# Changing a nanobody against thiamine-phosphate synthase

The surface this nanobody covered on bacterial thiamine-phosphate synthase consisted mostly of loops, with a stretch of helix and a little strand, and it mixed charged side chains with nonpolar patches. All structures and outcomes here were computed rather than measured, so every statement about binding is a prediction.

Target sequence: MNQATKIDMQGLYLVLTDPVTGYARCAEAAVACGVTWLQVRMKRARRDEIVAVGRTLRTITRGTVTRLVINDDVGIAREVDADGVHLGQGDMPLDEARRLWPAAGKVFGLSTHSRAQAARAVGCAPDYIGVGPVFATPTKAIPDPVLGLEEAGAIIRASHVPTVAIGGIGPENLADVRRHGATAFAVVRAVNQAADPEAAIRSLQAVWQAAGVIQPPPSTSSPS

Starting nanobody: QVQLVESGGGLVQAGGSLRLSCAASGSTSNIDFMGWYRQAPGKQREVVATSVIGFPPSYADSVKGRFTISRDNDKNTVDLQMNNLKPEDTADYYCRALKPEGFYDESSYWGQGTQVTVSS

The predicted pose of the binder on its target:
């Protein structure tokens, strides 16, 4: 199946990886704040742990606007009845993942890290693509290349597939991400490392909303 | 490797105050998260307050307005000022530090804990 379903990819896409308040508390905060996209990303966990978290989050998100996405593993996404799966460049090819999970209405996302990858992704008909990393990350054993804000913006503005900007995004740089054409943005640390995830989410949403409004003169306030 | 040493715990009357301190040593460059957790008897460990470079401090609802986290990056210390203490604040308090390893991954380090007992 090579058909892409048009989806509404706007606003905050929350990625959970070892959040300090736990997955359930962050999912409840996401639901309370009307976050539409929630990904579980547990790269180092055993399969049974990921399934258990996924089932808990499915219970929390069912019947709400918040869609549940599982990272990397279409089998787990199917087992917990998630709304979608997100795949990286080294994961199962997207067409194979669709064959393993042929149910209607499921969402398949794909990470892209360059113009070349973004261009090739069109041929796979993903439901959305991640575009990043937009900003530099902290120290790492193998340096990741950074797209940068200009290049990420160019990819986003040219994309015929819904996009989500990702990588190093937080309150200080989010307004610039929106001004470069992003309609959706993903965060990890900004919420995962907060003792009050609801307040963290609402702060990001406020910055995002303010960046989308033309402020009349003589405003000296910046979005925050 | 990072080593964390907590101090400042003890016995205090309800309504009183304590200041906890956590000192980091070893390979402390690039620590961007430092936080305080607590574990009451028979309960799960929970986050109390967090300090992340570039973000405002964040607090659990149960301690907002009573606890203040502060951080000295030059000394690699993080403190927790605990005011208006209640018996339900009785717990072992742990310091945690995270070092980034990428966009998603962290190395995690824990102290050995310091006990706080709040009598009524």
């Amino acid at each position: 199946m090579n058909q892409a379903t048009k989806i509404d990819m706007q606003g905050l896409y929350l990625v959970l990886t070892d959040p300090v308040t736990g997955y359930a508390r962050c999912a409840e905060a996401a639901v309370a704040c009307g976050v539409t996209w929630l990904q579980v990303r547990m790269k180092r966990a055993r399969r049974d742990e990921i399934v258990a978290v996924g089932r808990t989050l499915r219970t929390i998100t069912r019947g709400t606007v918040t869609r549940l996405v599982i990272n990397d593993d279409v089998g787990i996404a199917r087992e917990v009845d998630a709304d979608g799966v997100h795949l990286g460049q080294g994961d199962m090819p997207l067409d194979e993942a669709r064959r393993l999970w042929p149910a209607a209405g499921k969402v398949f996302g794909l990470s892209t890290h360059s113009r070349a990858q973004a261009a090739r992704a069109v041929g796979c008909a993903p439901d959305y693509i991640g575009v990043g990393p937009v900003f530099a990350t902290p120290t790492k054993a193998i340096p990741d290349p950074v797209l940068g804000l200009e290049e990420a913006g160019a990819i986003i503005r040219a994309s015929h597939v819904p996009t989500v900007a990702i990588g190093g995004i937080g309150p200080e740089n989010l307004a610039d991400v929106r001004r470069h054409g992003a309609t959706a943005f993903a965060v990890v640390r900004a919420v995962n490392q907060a003792a009050d995830p609801e307040a963290a989410i609402r702060s990001l949403q406020a910055v995002w909303q303010a960046a989308g409004v033309i402020q009349p003169p003589p405003s000296t306030s910046s979005p925050s | 490797q990072v080593q964390l040493v907590e101090s400042g715990g003890g016995l205090v009357q309800a309504g009183g105050s304590l200041r906890l301190s956590c000192a980091a040593s070893g390979s402390t460059s690039n620590i961007d998260f430092m936080g305080w957790y607590r574990q009451a008897p028979g309960k799960q460990r929970e986050v109390v307050a967090t300090s992340v470079i570039g973000f405002p401090p964040s607090y659990a609802d149960s301690v907002k307005g009573r606890f203040t986290i502060s951080r000295d990056n030059d000394k690699n210390t993080v403190d927790l000022q605990m005011n208006n203490l209640k018996p339900e604040d009785t717990a072992d308090y742990y310091c945690r530090a995270l070092k980034p390893e990428g966009f998603y991954d962290e190395s995690s380090y824990w102290g050995q804990g310091t006990q706080v007992t709040v009598s009524s």

Residues are numbered sequentially along each chain, not by an antibody scheme. In the starting model, the binder's CDR3 placed Phe103 against target Pro133 and Tyr104 against target Ile166 and Val188. CDR1 reached target Thr139 and Arg189, while CDR2 and nearby framework residues covered target Gln193 to Asp196. Each candidate was made from the best design so far, called the baseline, and compared with it.

1. G102N+F103Y came out far behind in the prediction. In the baseline, binder Gly102 only grazed target Thr137 and Thr139, while Phe103 rested against target Pro133, Thr137 and Gly167. The candidate could not be placed reliably, so it offered no new contacts to interpret. Replacing glycine may have restricted the bend of CDR3, but the pair did not reveal which change was responsible.

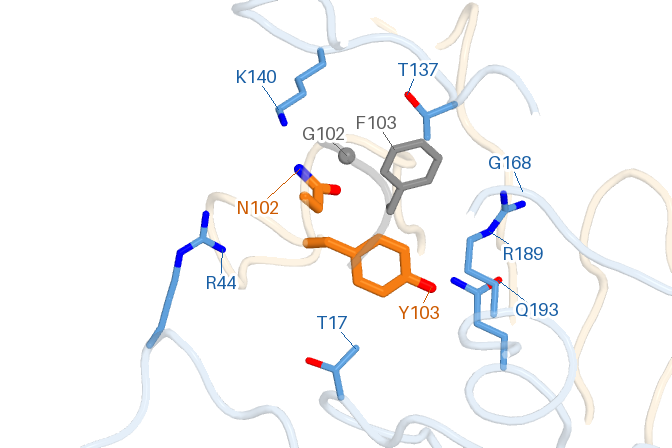
G102N+F103Y laid onto the baseline pose near target Thr137 and Arg189, with old side chains gray, new ones orange and target residues blue. Each close-up shows one of several predicted models, with close polar atoms joined by dashes; some don't hold up in repeat predictions, and the text doesn't count them.

2. S58Y+E106S also fell far behind, with no dependable pose. Binder Ser58 had hydrogen-bonded to the backbone of target Ala195 and Asp196, and binder Glu106 to target Gln193. A bulky tyrosine probably could not sit where serine had, and the shorter side chain at 106 may have lost its reach. The starting design remained the baseline.

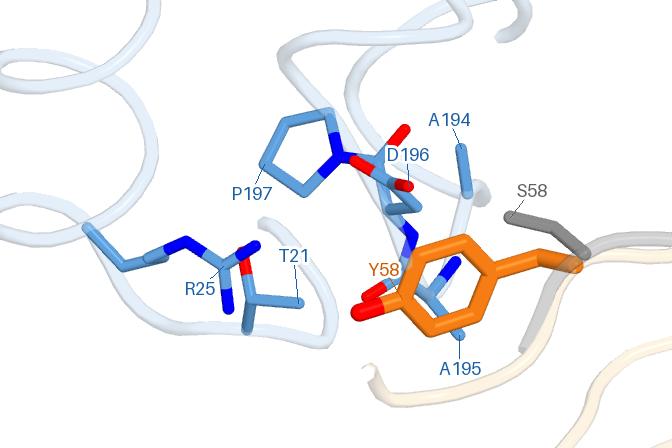
S58Y laid onto the baseline pose beside target Ala194, Ala195 and Asp196.

3. F103Y+Y104L came out ahead in the prediction and became the baseline. Binder Tyr103 kept target Pro133 and Gly167, exchanged Thr137 for Ile166, and hydrogen-bonded through its own backbone to target Arg189. Binder Leu104 gave up target Val15 but still lay against Arg41, Ile166 and Val188. A compact aliphatic side chain may have suited that largely nonpolar patch better, although neither change could be credited alone.

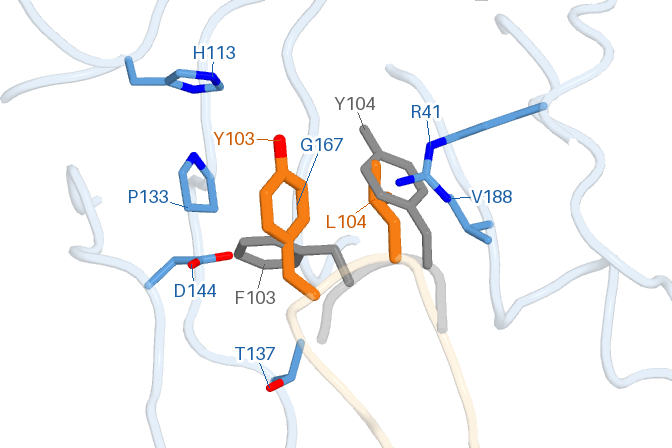
F103Y+Y104L among target Arg41, Pro133, Gly167 and Val188.

4. With D105E, the prediction was about level, and the change was not kept. Binder Asp105 had formed a salt bridge with target Arg41, whereas the longer glutamate found no consistent partner. Binder Tyr103 also lost touch with target Gly167. That these losses cost so little suggested that the salt bridge was not a main support.

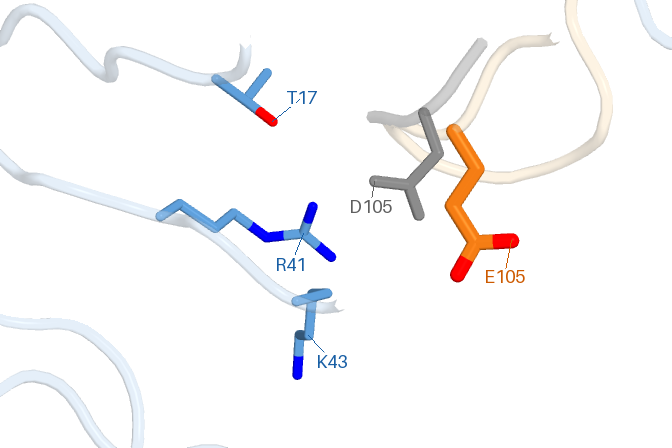
D105E near target Thr17, Arg41 and Lys43.

5. T50P+Y103N landed far behind and was dropped. Binder Thr50 had hydrogen-bonded to the backbone of target Gln193 and touched Ala195, while binder Tyr103 had leaned on target Pro133, Ile166 and Gly167. No trustworthy pose emerged for the candidate. Proline lacks threonine's hydroxyl and can distort a strand, and asparagine lacks a broad ring, so either change could have done the damage.

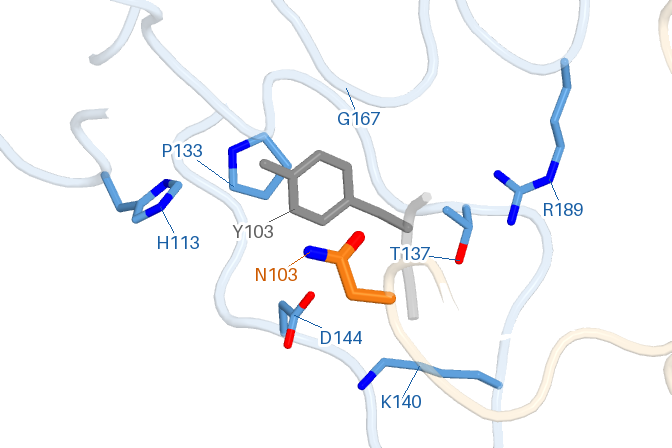
Y103N laid onto the baseline pose near target Pro133, Gly167 and Arg189.

6. The prediction put D32E+E106Y ahead, and both changes were carried forward. Binder Glu32 preserved the salt bridge to target Arg189 and also reached Thr139. At binder position 106, a hydrogen bond to target Gln193 gave way to tyrosine packing against Arg189. Arginine can pair its charge with an acid while offering its long side chain to a ring, which may explain why the combination helped.

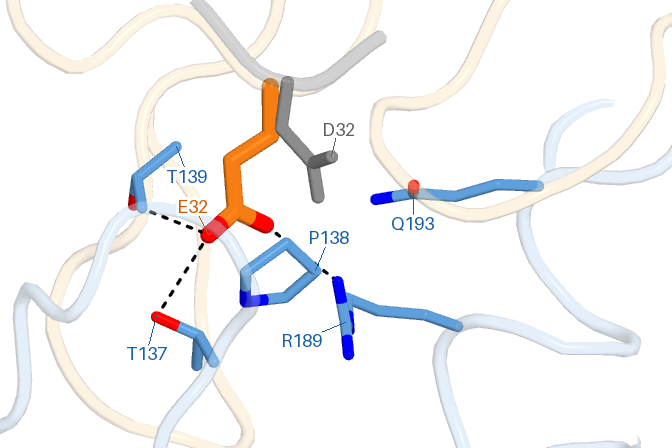
D32E beside target Thr137, Pro138, Thr139 and Arg189.

7. T50Y+Y103R finished far behind, and the baseline stood. The nanobody adopted a different pose, in which binder residue 50 left target Gln193 and Ala195 for Pro171 and Val207, and binder residue 103 left target Pro133 and Gly167 for Cys33. The original site presumably could not accommodate the bulk at 50, the charge at 103, or both.

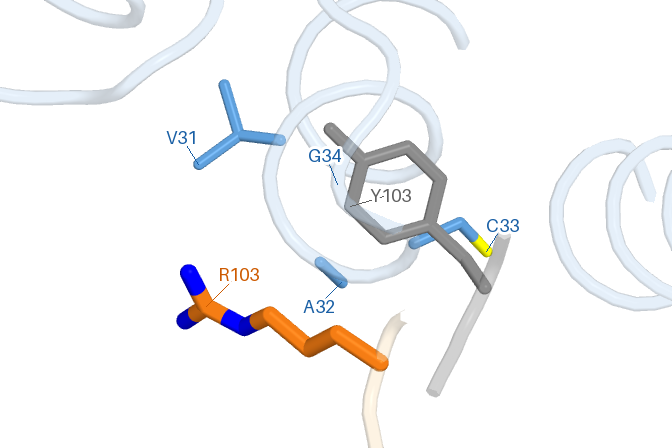
Y103R near target Ala32, Cys33 and Gly34, with the baseline binder laid onto the candidate's pose.

8. G54L moved ahead in the prediction and became the baseline. Binder Gly54 had only brushed target Glu172, but leucine settled against both Glu172 and Pro138, plausibly filling space between two target loops. Elsewhere, binder Phe55 gained target Gly170, binder Pro100 gained target Ile142, and binder Glu101 formed a salt bridge with target Arg44. Binder Glu32 lost its bridge to target Arg189, and binder Val52 left target Gln193. The benefit belonged to one change, but may have arisen partly through these wider adjustments.

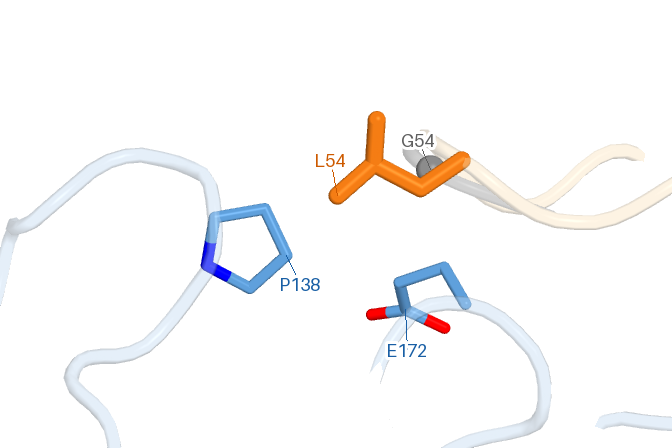
G54L with target Pro138 and Glu172.

9. L98D came out behind, so leucine stayed. Binder Leu98 had rested against target Gln193, which the aspartate scarcely reached. Binder Val52 regained that glutamine, while binder Leu54 lost target Glu172. Even a polar target residue can serve as a packing surface, and a short, charged side chain probably covered it less well while being harder to remove from water.

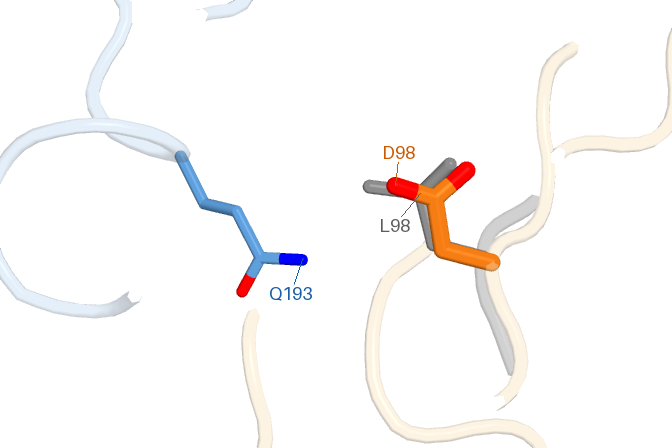
L98D beside target Gln193.

10. G102A+Y103F trailed far behind and gave no reliable pose. In this baseline, binder Gly102 lightly touched target Ile142, while Tyr103 nestled among target Pro133, Ile142, Asp144 and Val146 and hydrogen-bonded to the backbone of Asp144 and Pro145. Phenylalanine has no hydroxyl for such bonds, yet the starting design had tolerated it. Since candidate 1 also replaced Gly102, suspicion fell on the loss of glycine, though it was never changed alone.

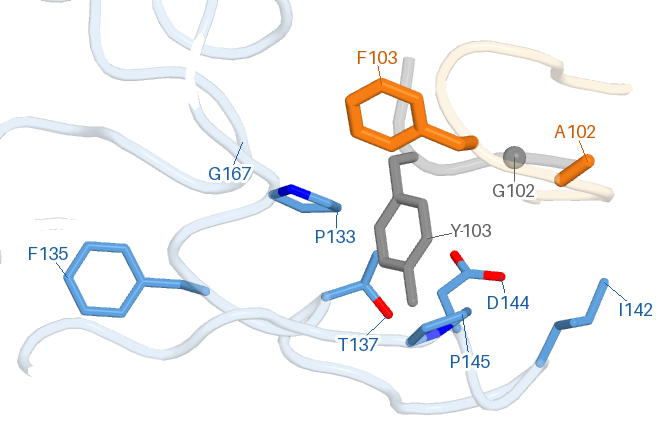
G102A+Y103F near target Pro133, Ile142, Asp144 and Pro145.

11. L104F fell behind in the prediction and was set aside. Binder Phe104 retained leucine's contacts with target Arg41, Ile166 and Val188 and added Gly167, and binder Tyr103 gained target Thr137. However, binder Asn30 lost target Thr139, and the bridge from binder Glu101 to target Arg44 disappeared. The larger ring may have gained local contact at the expense of the fit elsewhere.

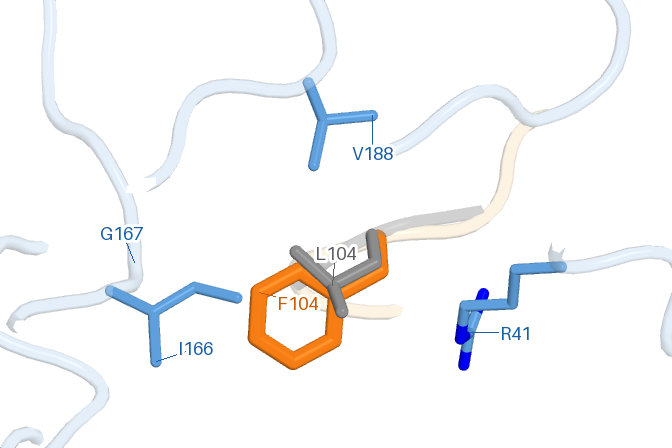
L104F among target Arg41, Ile166, Gly167 and Val188.

12. Y103I left the candidate far behind the baseline. The pose changed, and binder residue 103 lost its packing around target Pro133 and its hydrogen bonds to the backbone of Asp144 and Pro145, ending up only skimming target Ala32, Cys33 and Gly34. This single change suggested that nonpolar character was not enough here, and that the site favored a flat ring, perhaps helped by a hydroxyl.

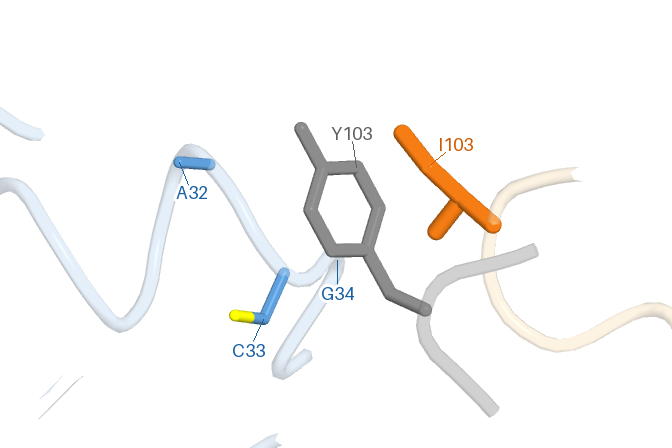
Y103I near target Ala32, Cys33 and Gly34, with the baseline binder laid onto the candidate's pose.

13. L54G+Y106F came out roughly even and was not adopted. Binder Gly54 lost target Pro138 and barely reached Glu172, while binder Phe106 stayed against target Arg189 and hydrogen-bonded through its backbone to Arg44. Target Arg189 regained its salt bridge with binder Glu32 and its bond to the backbone of Tyr103, but binder Asn30 lost target Thr139. These gains may have offset the missing leucine, and the hydroxyl at 106 appeared dispensable in this pairing.

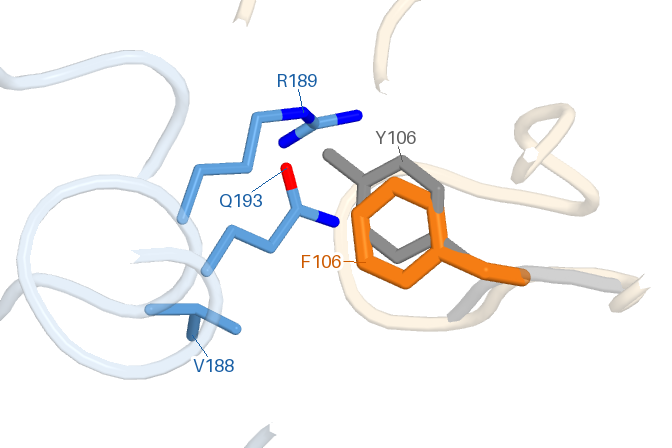
Y106F beside target Val188, Arg189 and Gln193.

14. S58G+Y103G ended far behind in the prediction, without a credible pose. It removed the binder side chains that had lain against target Ala194 and Ala195 at one site, and Pro133, Ile142, Asp144 and Val146 at another. Both positions had also hydrogen-bonded to target backbone. Lost contacts and added flexibility could each have contributed.

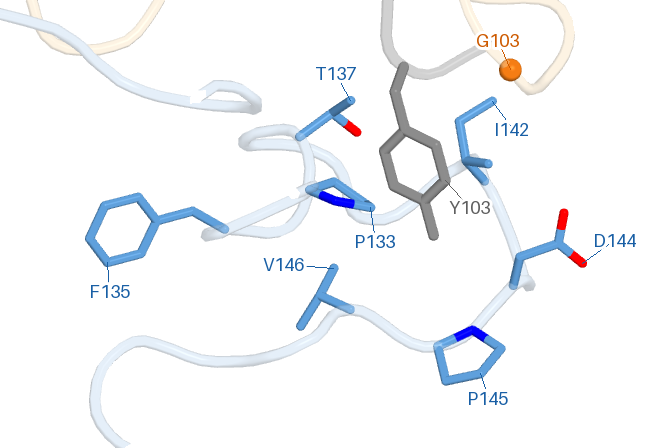
Y103G laid onto the baseline pose near target Pro133, Ile142, Asp144 and Val146.

The best design overall was candidate 8, which carried D32E+G54L+F103Y+Y104L+E106Y. It came out far ahead of the starting nanobody in the prediction, and its interface was modelled with confidence.

Final nanobody: QVQLVESGGGLVQAGGSLRLSCAASGSTSNIEFMGWYRQAPGKQREVVATSVILFPPSYADSVKGRFTISRDNDKNTVDLQMNNLKPEDTADYYCRALKPEGYLDYSSYWGQGTQVTVSS

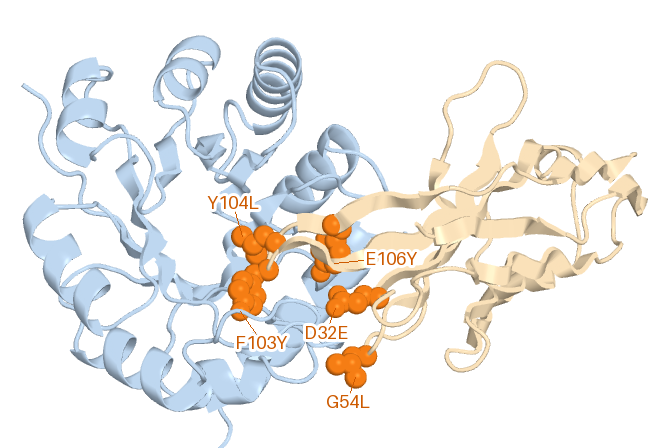
The whole final complex, with the target pale blue, the binder pale orange and the side chains that differ from the start as orange spheres.

Against this target, the predictions favored a CDR3 with tyrosine at 103, reaching target Pro133 and the loop from Ile142 to Val146, and leucine rather than phenylalanine at 104, against target Arg41, Ile166 and Val188. Single changes also supported leucine at binder position 54, against target Pro138 and Glu172, and at 98, against target Gln193. Binder Glu32 and Tyr106 were favored as a pair, meeting target Thr139 and Arg189 respectively, whereas binder position 105 accepted either acid.

The predictions disfavored aspartate at binder position 98 and every candidate without an aromatic ring at 103. They also favored keeping binder Gly102, along with the small hydroxyl-bearing Thr50 and Ser58 that bonded to target backbone, although the evidence against replacing these three came only from paired changes.